How can a small helical protein hold on to a surface where charged side chains lie among nonpolar ones? This site on a DUF3052 domain-containing protein from Actinomycetes spans helices and strands, and any polar group that a binder buries there needs a partner to replace the water it loses.

Target sequence: MTDTDARARKLQLKPGSTLWIWPVGTATEHLAVSGFEGTDIDEADVAIIFAANQAEVDEVLAEHGDALAKTRVVWIVYAKGNKTDMNRDTLWVQLAEHGFKAVSQVSYSTTLSALRVRLLKDSERAPA

Starting minibinder, 93 residues: NIFKKYYALLKNFNPMQVFDLLEVVQDIAFNTETDDEEDLKFFDKALPEADKYQRIIFDSDSKKEKKKALKKLFELGERVEKRAKEVEERKNQ

The structures and outcomes here are all computed predictions, with no binding measured. Each trial mutates the working design, meaning the best binder so far, which meets the target mainly through its second and third helices.

Problem 1. If Phe30 in binder helix 2 were changed to Gln, would the predicted complex be more or less stable?

Solution. Less stable. Phe30 rests against target Ala6 and Lys10, whereas Gln keeps only Lys10. Although binder Phe58 gains a backbone hydrogen bond to target Lys101, the result suggests that nonpolar contact with Ala6 is useful. Phe30 stays.

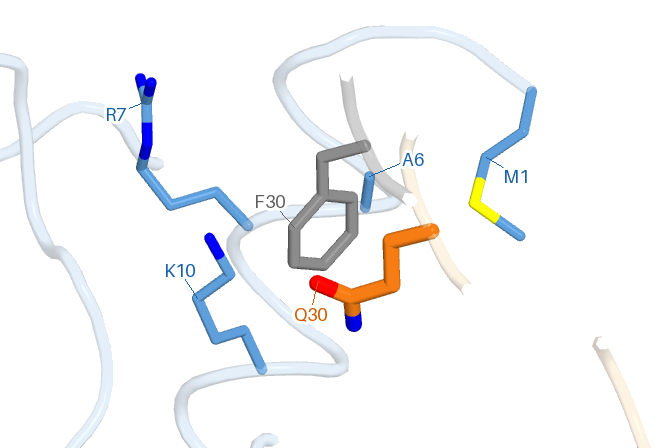
Phe30 to Gln, with the old side chain in gray, the new one in orange, and target residues including Ala6 and Lys10 in blue. Throughout, dashed lines are the polar contacts of just the one model drawn; a bond that most other predictions lack is treated as absent in the text.

Problem 2. Is the Glu23 to His variant predicted to bind more poorly than the working design?

Solution. Yes, far more poorly. From helix 2, Glu23 hydrogen bonds to target Gln105 and lies against Val106 and Ser107. The variant cannot be placed reliably on the target. A rigid ring may fit badly along this strand, and Glu23 is retained.

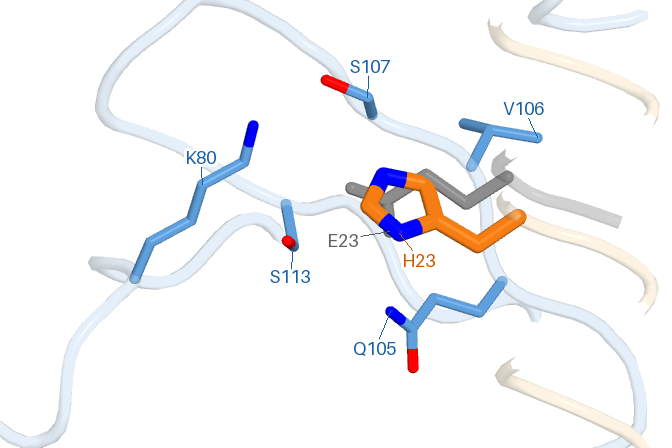
Glu23 to His, beside target Gln105, Val106 and Ser107.

Problem 3. Assess whether Met16 to Val together with Phe30 to Leu damages predicted binding.

Solution. It does; modelled binding suffers. In helix 2, Met16 touches target Arg88 and Trp92, while Phe30 touches Ala6 and Lys10. The variant has no dependable bound structure, so contacts cannot show which mutation is responsible. Neither is kept.

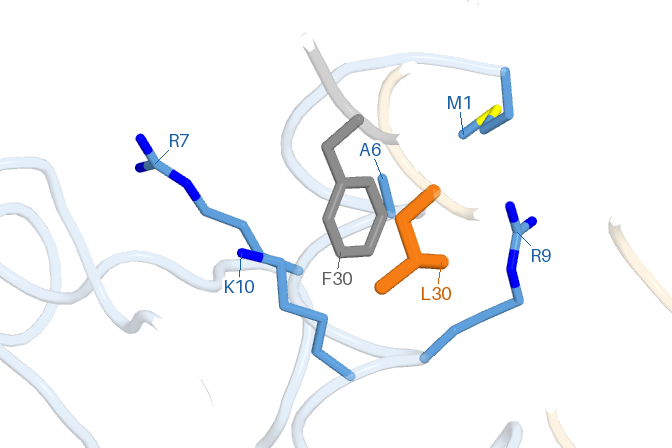
Phe30 to Leu, near target Ala6, Arg9 and Lys10.

Problem 4. Say what Met16 to Trp does to expected affinity for the target.

Solution. It lowers expected affinity. Flexible Met16 fits against target Arg88 and Trp92, where a bulky indole may be harder to accommodate, though the variant's placement is too uncertain to confirm this. Met16 stays.

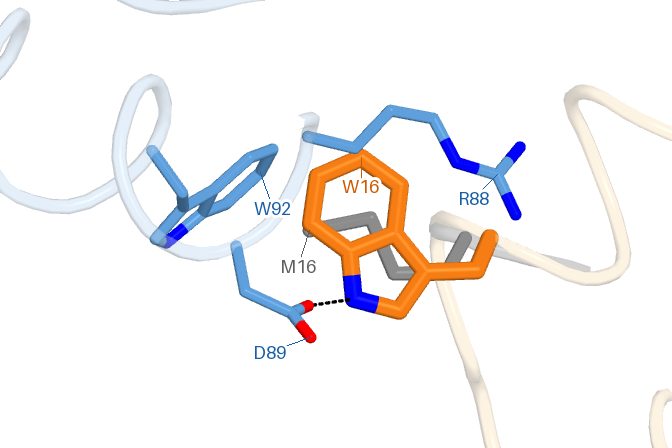
Met16 to Trp, with target Arg88, Asp89 and Trp92.

Problem 5. With Phe19 to Leu and Gln26 to Ile, both in helix 2, would the modelled complex be more or less stable?

Solution. More stable. Phe19 reaches target Arg88, Trp92, Leu115 and the strand from Ala102 to Gln105, while the smaller Leu meets just Val103, Ser104 and Gln105. Gln26 only grazes target Gln105 and Val106, but Ile settles against Val106 and Lys10. Binder Asp20 also gains a hydrogen bond to target Gln105, binder Glu23 packs against that same residue, and binder Met16 reaches target Asp89.

Nonpolar cover for Val106, or an easier fit of the helix, could explain the gain, but neither mutation is tested alone. Both enter the working design.

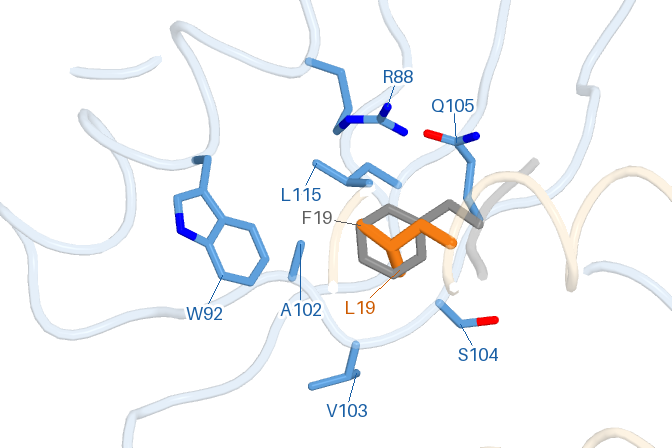
Phe19 to Leu, among target Trp92, Val103, Ser104 and Gln105.

Problem 6. Do Asp27 to Thr and Phe58 to Gly together make a poorer predicted binder?

Solution. Yes, a much poorer one. In helix 2, Thr27 loses the salt bridge that Asp makes with target Lys10. In helix 3, Gly58 gives up packing against target Val103 and trades a backbone hydrogen bond to Arg118 for one to Lys101. Binder Leu19 and Asp20 also lose hold of target Gln105, and binder Asp59 approaches the like charge of target Glu124. Any of these changes could contribute, and both mutations are dropped.

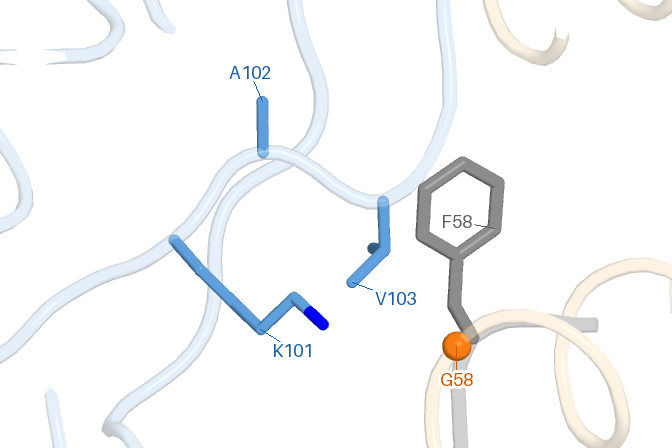
Phe58 to Gly, beside target Lys101, Ala102 and Val103.

Problem 7. Judge whether Gln54 to Tyr, in helix 3, harms modelled binding.

Solution. It does, severely. Gln54 hydrogen bonds to the backbone of target Val103 and packs against Val103 and Ser104. No trustworthy complex emerges with Tyr, whose large ring probably cannot reproduce the amide's fit to the strand. Gln54 stays.

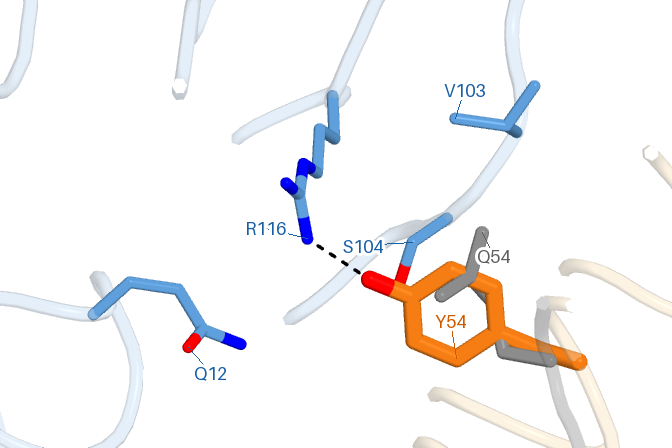
Gln54 to Tyr, near target Val103 and Ser104.

Problem 8. What do Leu40 to Tyr and Asp59 to Pro, both in helix 3, do to predicted affinity?

Solution. They lower it sharply. Leu40 has no persistent target contact, but Asp59 forms a salt bridge with target Arg118 and a backbone hydrogen bond with Lys121. Proline removes the charge and restricts the backbone, making it the likelier cause, although the variant gives no reliable structure to check. Neither mutation is kept.

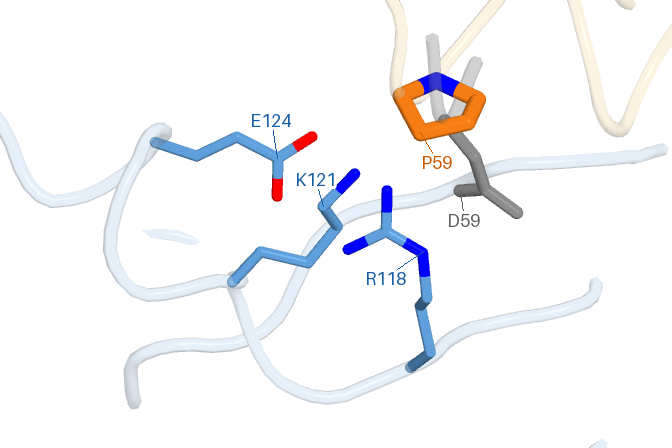
Asp59 to Pro, with the variant overlaid on the earlier design's pose, near target Arg118, Lys121 and Glu124.

Problem 9. If Asp20 to Tyr and Leu40 to Phe went into the binder, would the computed complex be more or less stable?

Solution. Far less stable. Asp20, in helix 2, makes a salt bridge with target Arg88 and a hydrogen bond to Gln105; Tyr merely leans on Arg88. Phe40 picks up target Met1, binder Leu19 exchanges target Gln105 for Arg88 and Trp92, and binder Asp61 loses a hydrogen bond to target Ser123. The new packing apparently cannot repay the lost polar interactions, and the working design stands.

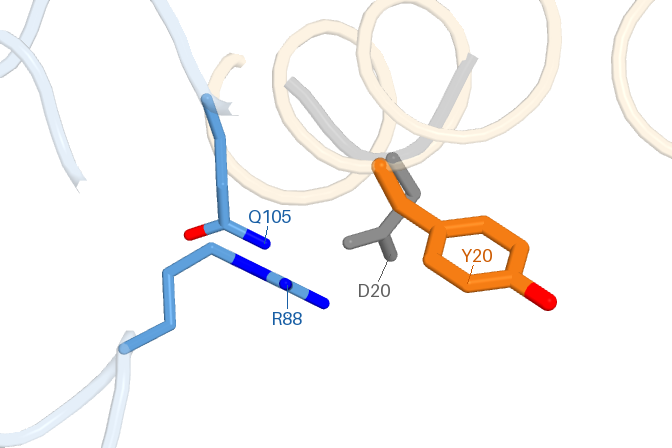
Asp20 to Tyr, with target Arg88 and Gln105.

Problem 10. Is the Phe30 to Val variant expected to be a poorer binder than the working design?

Solution. No, it is predicted to be better. In the working design, Phe30 touches target Ala6, Arg9 and Lys10. Val keeps Ala6 and Lys10, while binder Met16 loses target Asp89. Fewer contacts do not readily explain a gain, but a compact nonpolar group may sit more comfortably against this target helix while preserving the Ala6 contact that Gln loses. Val30 is carried forward.

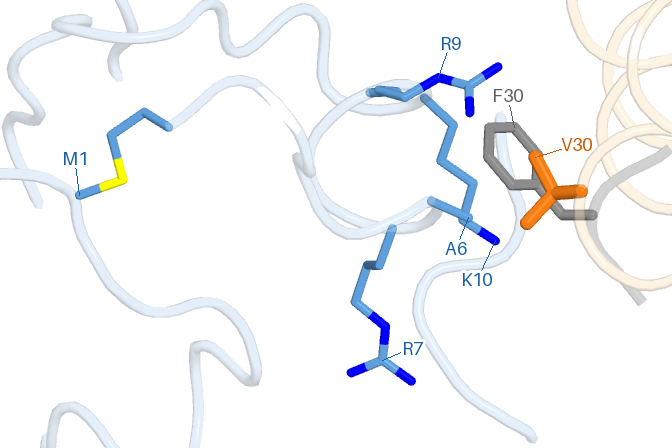
Phe30 to Val, beside target Ala6, Arg9 and Lys10.

Problem 11. Assess whether Asp51 to Tyr with Gln54 to Tyr damages predicted binding.

Solution. It does, and greatly. These helix 3 mutations replace the side chains that hydrogen bond to target Gln12 and the Val103 backbone, respectively, and leave the binder's position uncertain. Tyr54 is already very costly alone, so little can be concluded about Tyr51. Both are discarded.

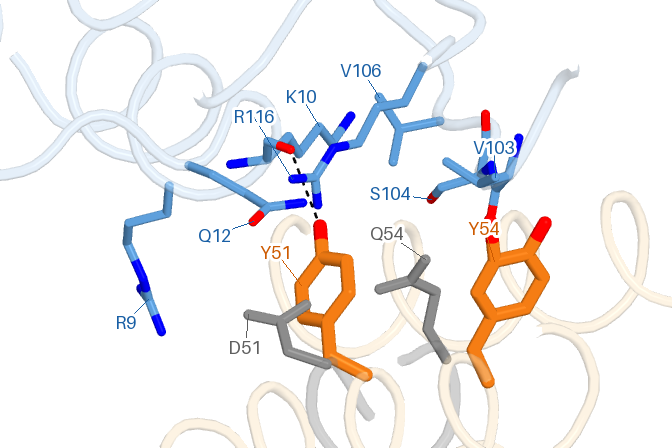
Asp51 to Tyr and Gln54 to Tyr, near target Gln12, Val103 and Ser104.

Problem 12. Say what Leu19 to Ala plus Asp20 to Pro does to computed affinity.

Solution. Computed affinity falls steeply. Leu19 lies along target Val103 to Gln105, and Asp20 pairs with target Arg88 and Gln105. Ala offers less packing surface, while Pro removes the charge and may distort helix 2. With no credible bound structure, these remain inferences. Neither mutation is adopted.

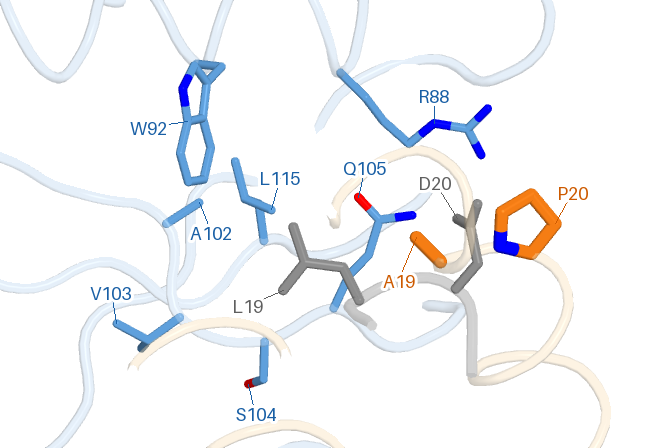
Leu19 to Ala and Asp20 to Pro, with target Arg88, Val103, Ser104 and Gln105.

Problem 13. Would Val30 to Asn and Phe58 to Met make the predicted complex more or less stable?

Solution. Much less stable. Asn30 keeps target Lys10 and hydrogen bonds to Arg9, but loses Ala6. Met58 preserves the contacts with target Val103 and Arg118 and adds a backbone hydrogen bond to Lys101. Binder Met16 and Gln54 gain packing against target Asp89 and Val103, respectively. The contacts hardly account for so large a drop, though losing Ala6 echoes Gln30. Val30 and Phe58 stay.

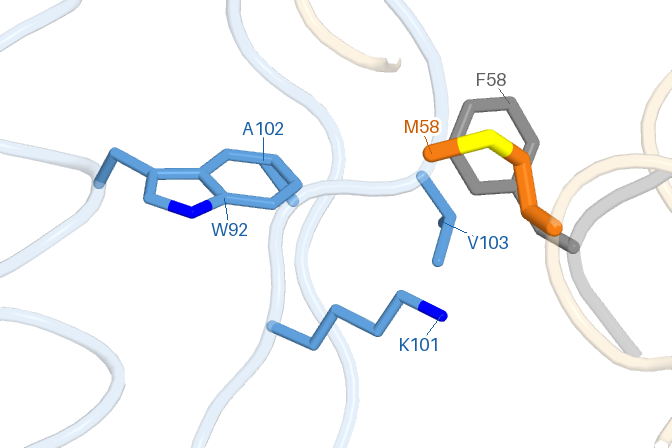
Phe58 to Met, near target Trp92, Lys101 and Val103.

Problem 14. Is the Glu23 to Asn variant a poorer predicted binder?

Solution. No, it is about equivalent. Asn keeps the hydrogen bond to target Gln105 and the packing against Gln105 and Val106. It no longer reaches Ser107, and binder Leu19 and Asp20 lose their Gln105 contacts. Taken with His23, this suggests that a well-fitting hydrogen bond partner matters more here than charge. Glu23 stays.

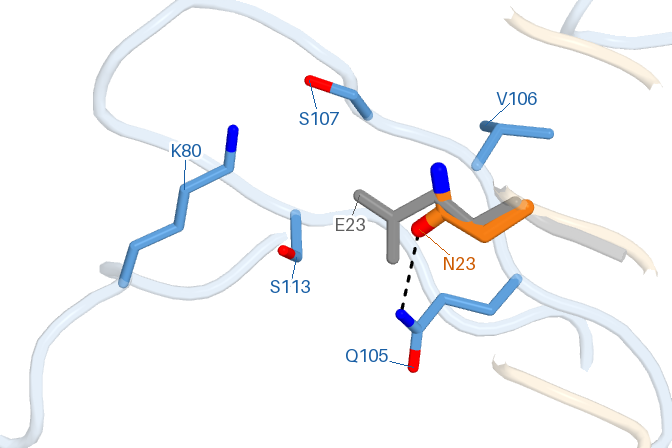
Glu23 to Asn, alongside target Gln105, Val106 and Ser107.

Problem 15. Judge whether Met16 to Leu with Asp59 to Gln harms modelled binding.

Solution. It doesn't; modelled binding holds roughly steady. Leu16 still covers target Arg88 and Trp92 and adds a backbone hydrogen bond to Arg88, while binder Leu19 gains Trp92. Gln59 replaces the salt bridge to target Arg118 with packing and keeps the backbone bond to Lys121. Both mutations may be harmless, or their effects may cancel. The working design is unchanged.

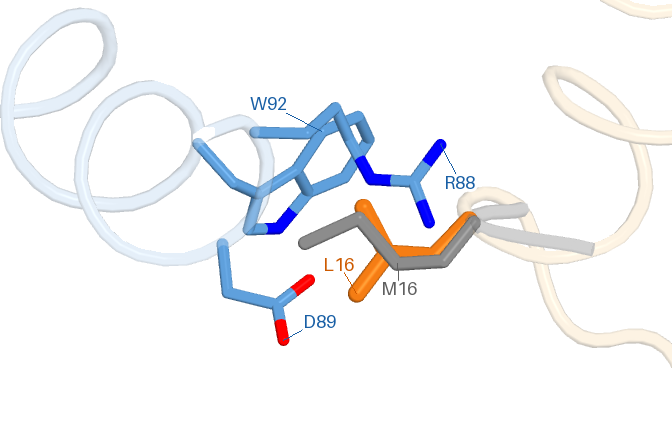
Met16 to Leu, beside target Arg88, Asp89 and Trp92.

Problem 16. What do Asn31 to Asp and Asp51 to Leu do to predicted affinity?

Solution. They raise it. Asn31, in helix 2, has no lasting target contact, whereas Asp forms a salt bridge with target Lys10. Leu51 packs against target Gln12 in place of a hydrogen bond. Binder Glu23 and Asp27 gain hydrogen bonds to the backbone of target Ser107, with Asp27 taking over the packing there from Glu23, while binder Leu19 and Asp20 lose target Gln105. The added charge pairing plausibly helps, but the credit belongs to the two mutations together, and both are kept.

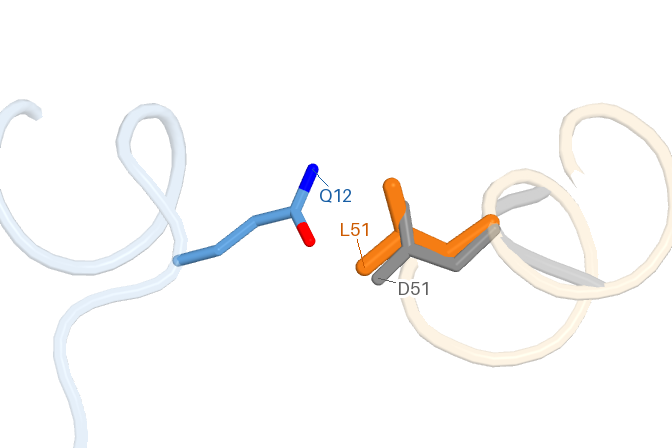
Asp51 to Leu, next to target Gln12.

The best design overall carries Leu19, Ile26, Val30, Asp31 and Leu51. It is predicted to bind far better than the start, and its interface is modelled with confidence.

Final sequence: NIFKKYYALLKNFNPMQVLDLLEVVIDIAVDTETDDEEDLKFFDKALPEALKYQRIIFDSDSKKEKKKALKKLFELGERVEKRAKEVEERKNQ

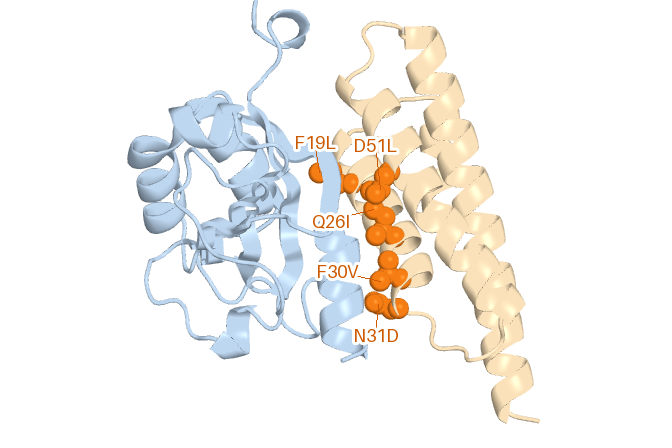
The whole final complex, with the target in pale blue, the binder in pale orange, and side chains that differ from the start as orange spheres.

For this target, the predictions favor moderately sized nonpolar side chains along binder helix 2: Met or perhaps Leu at 16 against target Trp92, Leu19 and Ile26 along the target strand from Val103 to Val106, and Val30 against target Ala6. On helix 3, Leu51 and Phe58 cover target Gln12 and Val103, respectively. The strand also calls for polar partners, with binder Gln54 bonding to the Val103 backbone and Glu or Asn at 23 bonding to Gln105.

Around this core, the favored design sets binder acids against target bases: Asp20 with Arg88, Asp27 and Asp31 with Lys10, Asp44 with Arg9, and Asp59 with Arg118, although Gln may serve at 59. Single mutations argue against Trp16, His23, Gln30 and Tyr54 in the binder. Less directly, paired mutations suggest avoiding proline in the contacting helices, removal of the acids at 20 and 27, and replacement of Phe58.